# Shaping a nanobody against a Streptomyces prevent-host-death protein

Our target is a prevent-host-death protein from Streptomyces, possibly just one domain of it.

Target sequence: MSLRAAALRTALEHALDEPVHALAIPNGIRIQVPAPDNTDTGRWRAALAALRTADRWGSNDTTDAPEIWAVVQDEVNS

Starting nanobody: AVQLQASGGGFVQPGGSLRLSCAASGFTVRLSSMGWFRQAPGKEREFVSYISLIDDSTYYADSVKGRFTISRDNSKNTVYLQMNSLRAEDTATYYCAKSDEAGRYRSESDYDYWGQGTQVTVSS

Predicted complex (target, then binder):
């Protein structure tokens, strides 16, 4: 897991006070965590600040337990 | 399962108005990024409008700015496209779409789920 990915995982765990799952994908890491309650504006603000550092981010809101996700791509240029 | 049902199309004179609806199930509209696209016969599907997942930002294709308004009603799990000052070139099949990804909205490939189209015909 890259330093960027580890930093993002740590920031989301801190912002949400939840364990954050990291999954290896081709060319990077997918990180996901349960979405905070819509009324918890502080947690949402902190989570969004962290998510904006990812290469891609979004949500999976098709279940009773919606999640937010981020993708951090591997550095191909050294 | 995600289902998107576009409706509200019809036949209208130039200068007229229509409101399209995209009824959604299988997800929470207030947490989604949603877009409208259209496809005229013989043309590629083109971006019309987008509403952002959290910050209520809206974006419009230049050809529709000032005439179309995207909105949502979370109590009805529905996204709307209000189309005013309609022109012949607005004639197309209109599609609504949902994205799991924030901040990407202009391309068909930015969207993961698509509804059935609704026909809009603008003719004198």
């Amino acid at each position: 897991m890259s330093l960027r990915a580890a930093a993002l995982r740590t920031a989301l765990e801190h912002a949400l006070d939840e364990p954050v799952h990291a999954l290896a994908i081709p060319n990077g890491i997918r990180i996901q965590v349960p979405a905070p309650d819509n009324t918890d504006t502080g947690r949402w603000r902190a989570a969004l600040a962290a998510l904006r550092t990812a290469d891609r981010w979004g949500s999976n809101d098709t279940t009773d337990a919606p999640e937010i996700w981020a993708v951090v791509q591997d550095e191909v240029n050294s | 399962a995600v289902q998107l049902q576009a409706s509200g199309g019809g036949f209208v004179q130039p200068g007229g108005s229509l409101r399209l609806s995209c009824a959604a199930s299988g997800f929470t509209v207030r947490l989604s990024s949603m877009g409208w696209f259209r496809q005229a016969p013989g043309k590629e599907r083109e971006f019309v409008s987008y509403i952002s997942l959290i910050d209520d930002s809206t974006y419009y294709a230049d050809s529709v700015k000032g005439r179309f308004t995207i909105s949502r009603d979370n109590s009805k799990n529905t996204v709307y496209l209000q189309m005013n000052s309609l022109r012949a070139e607005d004639t197309a099949t209109y599609y609504c779409a949902k994205s799991d990804e924030a901040g990407r909205y202009r391309s068909e490939s930015d969207y993961d789920y698509w509804g059935q189209g609704t026909q809009v015909t603008v003719s004198s």

The target's site includes a strand running from R56 to S59, with W69 alongside. A helix presents W44, L48 and R52, while loops supply N38, D61, T62 and P66.

Residues are numbered sequentially along each chain, without an antibody numbering scheme, and the nanobody's binding loops are called CDR1, CDR2 and CDR3. Every structure and binding effect we discuss is computed, and none is measured. Each design is made from, and compared with, the best so far, which we call the parent sequence.

## 1. D100S

We begin in CDR3 with D100S, which gives a better predicted binder. Serine keeps the backbone hydrogen bond to target S59 and removes a negative charge near target D61. Binder I54 and D55 also gain contacts with target W57 and L48, respectively. Less repulsion or better packing may explain the benefit in this setting. We carry S100 forward.

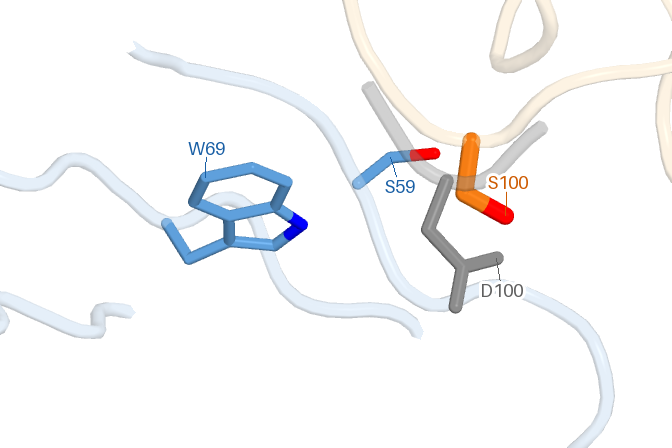
D100S is shown with the old side chain in gray, the new one in orange, and target S59 and W69 in blue. The close-ups each come from a single predicted structure, whose polar contacts are dashed; a bond that most other predictions lack is treated as absent in the text.

## 2. D55Q

In CDR2, D55Q leaves predicted binding about the same. Glutamine still rests against target L48, but being neutral, it gives up the salt bridge to target R52. Binder L31 also loses its backbone hydrogen bond to target S59. The salt bridge appears dispensable here, and the parent sequence stands.

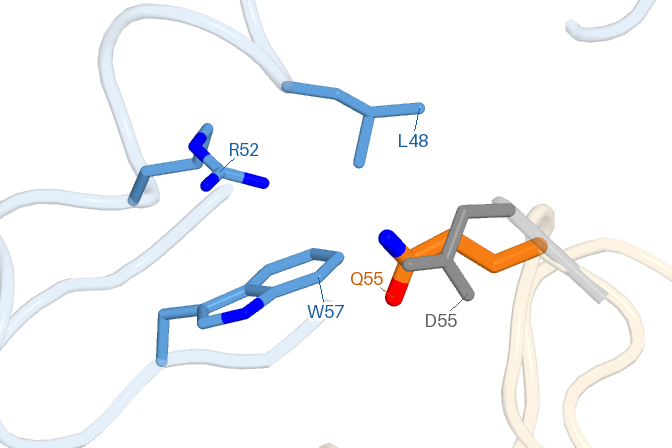
D55Q appears beside target L48, R52 and W57.

## 3. S109E

The predicted effect of S109E, in CDR3, is neutral. Neither side chain makes a lasting contact with the target, so the added charge probably has nothing to act on. We keep serine.

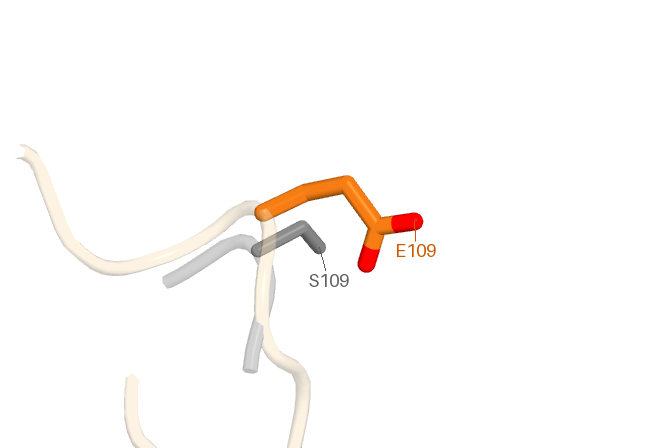
S109E has no target residue near enough to draw.

## 4. F27H+L53H+D55F

Together, F27H+L53H+D55F are predicted to weaken binding greatly, and the nanobody cannot be placed reliably. In the parent sequence, F27 in CDR1 grazes target D61. In CDR2, L53 lies across target W57, G58 and S59, and D55 meets target L48 and R52. Polar histidine may be a poor substitute for leucine against that strand, but we cannot separate the three effects. None is kept.

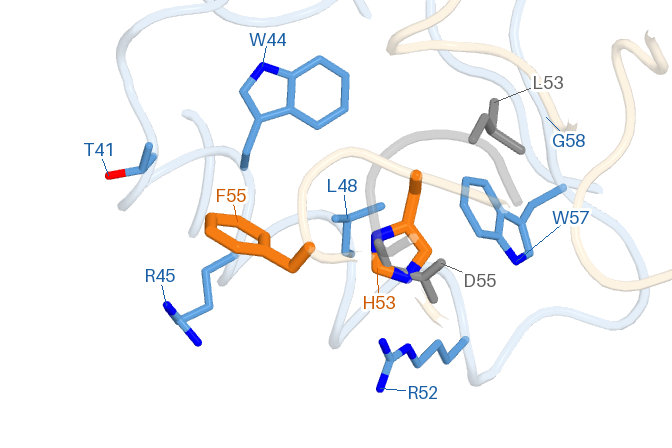
D55F and L53H are shown with target residues including W44, L48, R52 and W57.

## 5. F27H

Taken alone, F27H is inferior by the score. The nanobody shifts, and histidine settles against target D64 and P66, where phenylalanine only brushed target D61. New CDR1 contacts form, but binder L31 loses its hydrogen bond to target S59, and binder L53 leaves target G58. Phenylalanine may help hold the loop in register, so it stays.

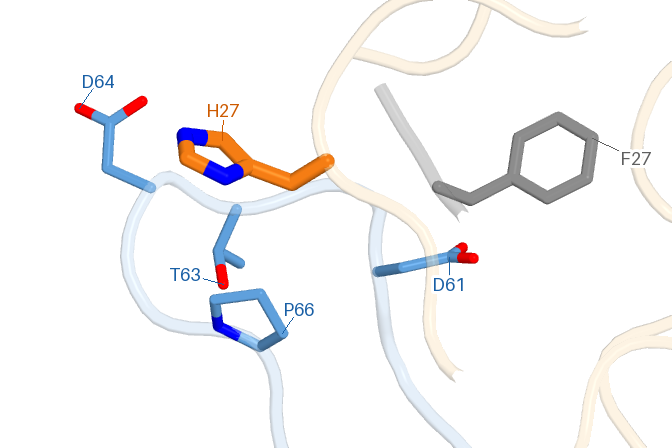
F27H is shown near target D61, T63, D64 and P66, with the old binder laid onto the new pose.

## 6. D55G+E101G+A102S

With D55G+E101G+A102S, we get a far poorer predicted binder with no trustworthy pose. The glycines remove side chains that formed salt bridges, from binder D55 to target R52 and from binder E101 to target R56. Binder A102, meanwhile, had paired its backbone with target W57. Lost charge pairing and looser loops are plausible causes, though no single replacement is isolated. We discard all three.

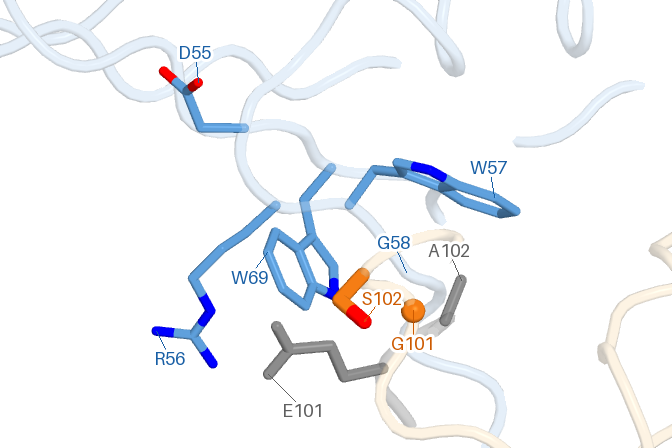
E101G and A102S appear with target residues including R56, W57 and W69.

## 7. R30W+I54V+D55E

The combination R30W+I54V+D55E is predicted to strengthen binding. In CDR1, tryptophan keeps arginine's contact with target N38 and also reaches target W44. In CDR2, the smaller valine holds target W44 and L48 but releases W57, while glutamate preserves the contacts with target L48 and R52. Added aromatic packing is an attractive explanation, but the credit belongs to the group. All three enter the parent sequence.

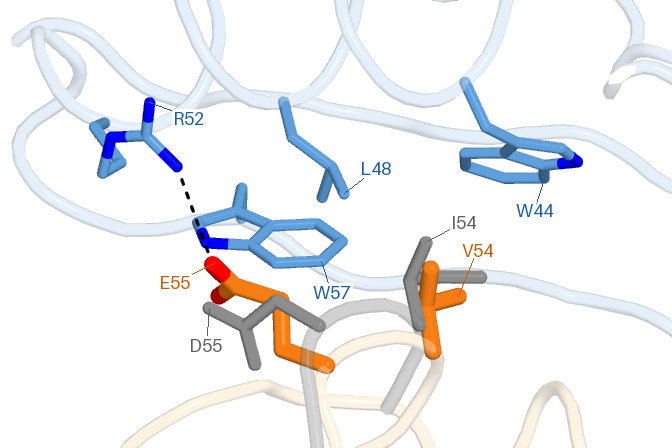
I54V and D55E are shown with target W44, L48, R52 and W57.

## 8. S57D

Next, S57D in CDR2 is about level by the score. This binder position has no stable partner on the target before or after, which may explain why it tolerates a charge. The parent sequence is unchanged.

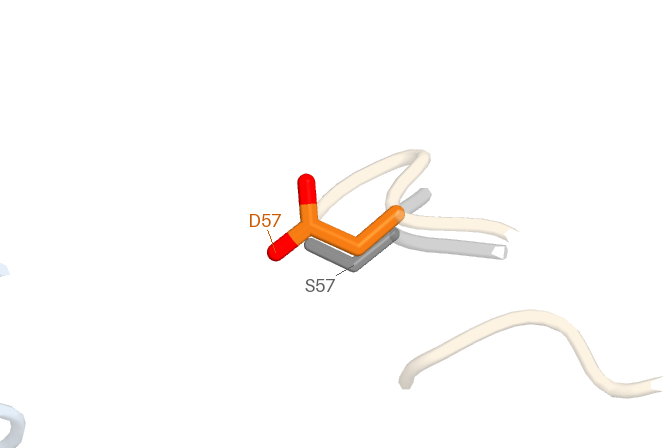
S57D is shown with no target residue within drawing range.

## 9. G26E+F27G+E101L

For G26E+F27G+E101L, the predicted effect is strongly negative, and no dependable pose emerges. Binder G26 and F27 had only skimmed target D61 and T62, but moving a glycine could reshape CDR1. In CDR3, leucine cannot reproduce the salt bridge from E101 to target R56. Either change could contribute, and we keep none of this design.

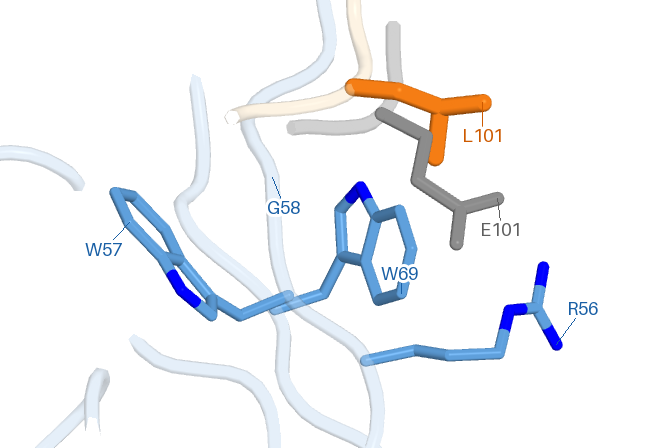
E101L appears with target R56, W57, G58 and W69.

## 10. S107R

Back in CDR3, S107R makes little difference to predicted binding. Even the long, positive arginine finds no regular partner on the target. Binder V2 loses contact with target T62 at no evident cost. Serine stays.

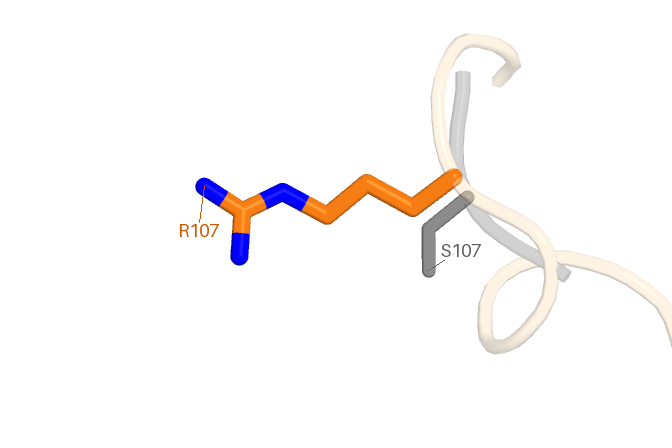
S107R is shown without target residues, since none lies close enough.

## 11. E55G

E55G yields a comparable predicted binder. Glycine abandons both the packing against target L48 and the salt bridge to target R52, but notice that the binder's neighboring D56 takes over both jobs. That substitution of partners may cushion the loss. The parent sequence retains E55.

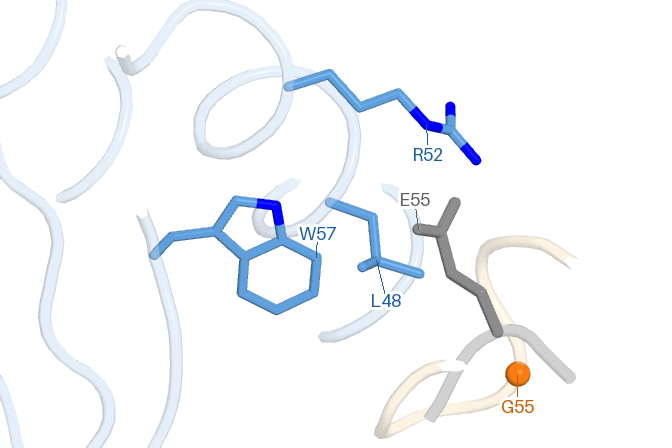
E55G is shown beside target L48, R52 and W57.

## 12. S100D

S100D reverses our first replacement, and its predicted effect is neutral. Aspartate keeps the backbone hydrogen bond to target S59 and also packs against it, this time without the close approach to the charge of target D61. Serine's earlier advantage therefore seems to depend on the surrounding sequence. We continue with S100.

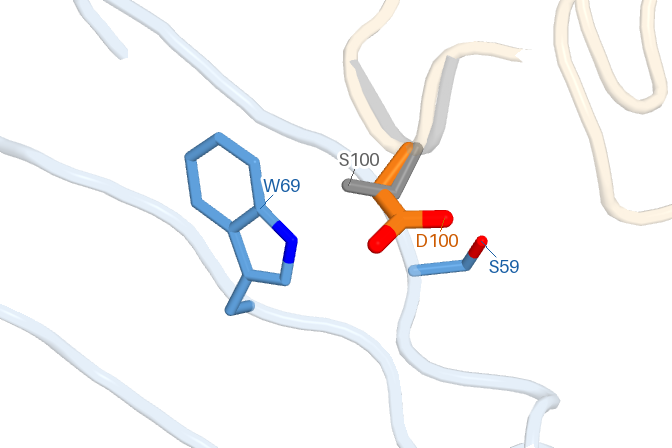
S100D appears with target S59 and W69.

## 13. L53R

In CDR2, L53R is far inferior by the score and leaves the binding arrangement uncertain. Leucine had covered target W57, G58 and S59. That stretch offers an aromatic ring and exposed backbone but no negative charge, so it probably suits a compact hydrocarbon better than a long, charged arginine. We keep leucine.

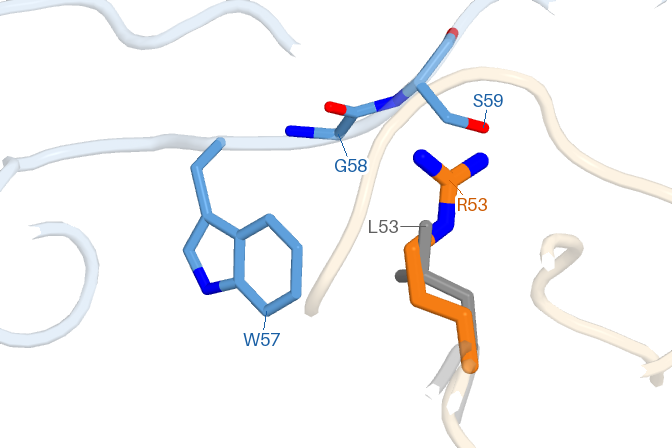
L53R is laid onto the earlier design's pose, beside target W57, G58 and S59.

## 14. V29F

In CDR1, V29F is superior by the score. Neither residue consistently touches the target, so we look to the neighbors. Binder F27 now packs against target D61 and T62, and the hydrogen bond from binder T28 to target D61 becomes one between the two backbones. The larger side chain may brace the loop from within. F29 joins the parent sequence.

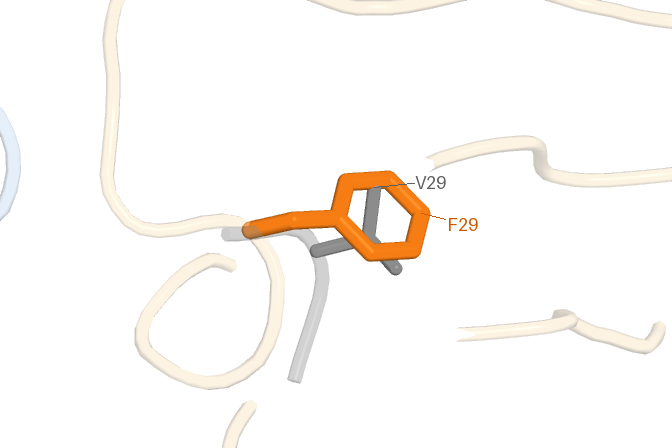
V29F is shown with no target residue close enough to include.

## 15. W30R+V54I+A102S

W30R+V54I+A102S produces a poorer predicted binder. Arginine retains target N38 but loses W44, and binder L31 loses packing against target A35 and S59. Binder positions 54 and 102 keep their partners. This fits a useful role for tryptophan without isolating it, and we set the design aside.

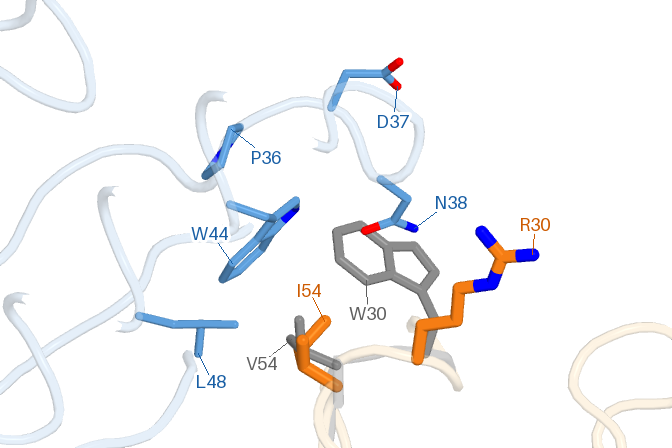
W30R and V54I appear with target P36, D37, N38, W44 and L48.

## 16. W30R+E55D+S100E

W30R+E55D+S100E is predicted to weaken binding sharply. Here arginine does reach target W44, and it hydrogen bonds to the backbone of target N38. However, binder D55 disengages, binder E100 brings a negative charge near target D61, and binder L53 comes off target W57 and G58. Repulsion and lost strand packing may both matter. The parent sequence stands.

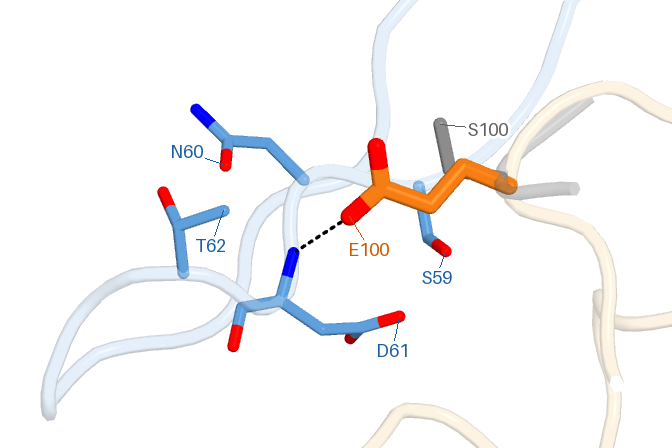
S100E is shown with target S59, N60, D61 and T62.

## 17. L53T

The predicted effect of L53T is strongly negative. Leucine sat against target W57 and G58, whereas the shorter, more polar threonine only grazes target W44 and W57. Despite some new contacts elsewhere, binder L31 loses its hydrogen bond to target S59. Together with L53R, this suggests that both size and hydrophobicity count. Leucine remains.

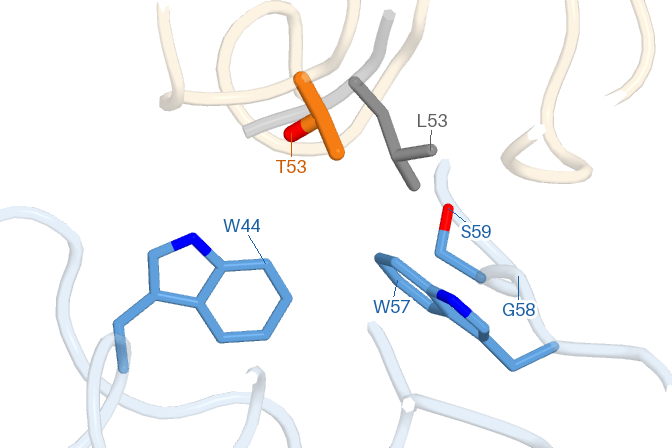
L53T appears with target W44, W57, G58 and S59.

## 18. E101Y

In CDR3, E101Y gives a much poorer predicted binder. Tyrosine still touches target W69, but both the packing and the salt bridge with target R56 disappear. An aromatic ring apparently cannot compensate for that partnership, so we keep glutamate.

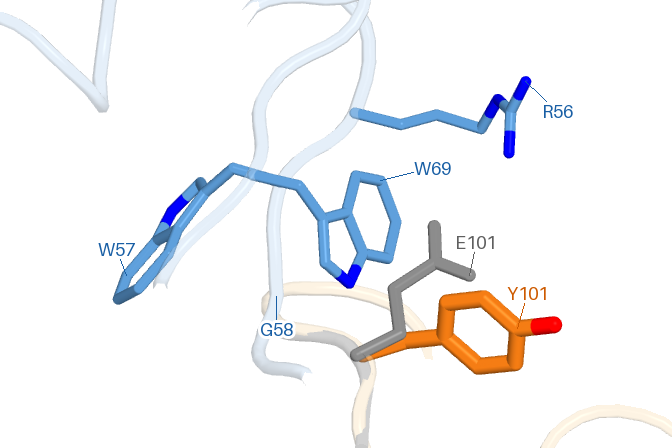
E101Y is shown with target R56, W57, G58 and W69.

## 19. G26S

In CDR1, G26S is far inferior by the score. The residue merely trades a faint contact with target T62 for one with D61, which explains little. But the pose shifts: binder F27 leaves target T62, and binder T28 loses its backbone pairing with target D61, although other hydrogen bonds form. Glycine may permit a loop shape that serine disfavors, and it stays.

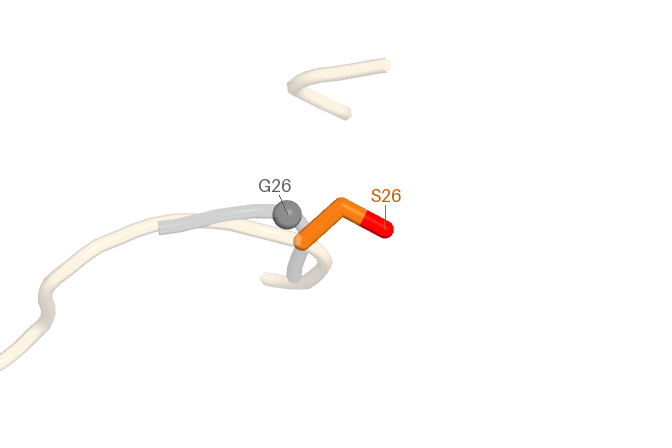
G26S is shown with the old binder laid onto the new pose and no target residue near enough to draw.

## The resulting nanobody

Our best is design 14, which carries V29F+R30W+I54V+D55E+D100S. It is a far better predicted binder than the starting nanobody, with moderate confidence in its modelled interface.

Final sequence: AVQLQASGGGFVQPGGSLRLSCAASGFTFWLSSMGWFRQAPGKEREFVSYISLVEDSTYYADSVKGRFTISRDNSKNTVYLQMNSLRAEDTATYYCAKSSEAGRYRSESDYDYWGQGTQVTVSS

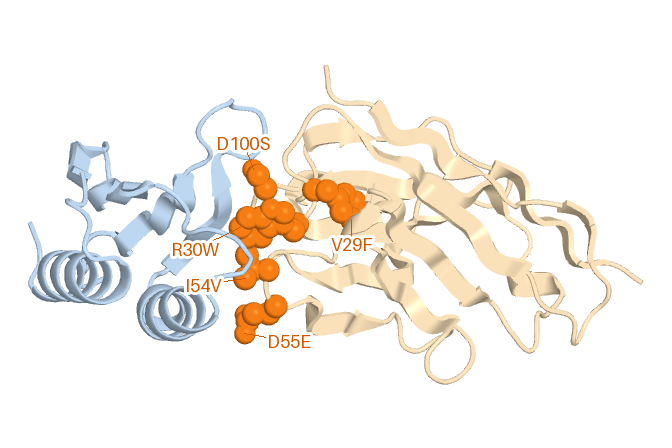
The whole final complex shows the target in pale blue, the binder in pale orange, and side chains that differ from the start as orange spheres.

## What this target wants

The predictions favor a binder that meets the target's backbone: binder T28 hydrogen bonds to target D61, binder L31 and S100 to target S59, and binder A102 to target W57. Among side chains, the clearest preferences are a medium-sized hydrophobic leucine at binder position 53, against target W57 and G58, and an acidic glutamate at binder position 101, facing target R56.

Around these, the favored design gathers hydrophobic W30, L31 and V54 against target W44 and pairs its K98 with target D61, though their individual contributions are untested. CDR1 shape also seems important, with glycine preferred at 26 and phenylalanine at 27 and 29.

The predictions argue against arginine or threonine at binder position 53, removing the acid at 101, or replacing G26 or F27. An acid at binder position 100 deserves caution when it approaches target D61. Binder position 55 is fairly forgiving, and the charges tried at binder positions 57, 107 and 109, which make no lasting target contact, bring no predicted gain.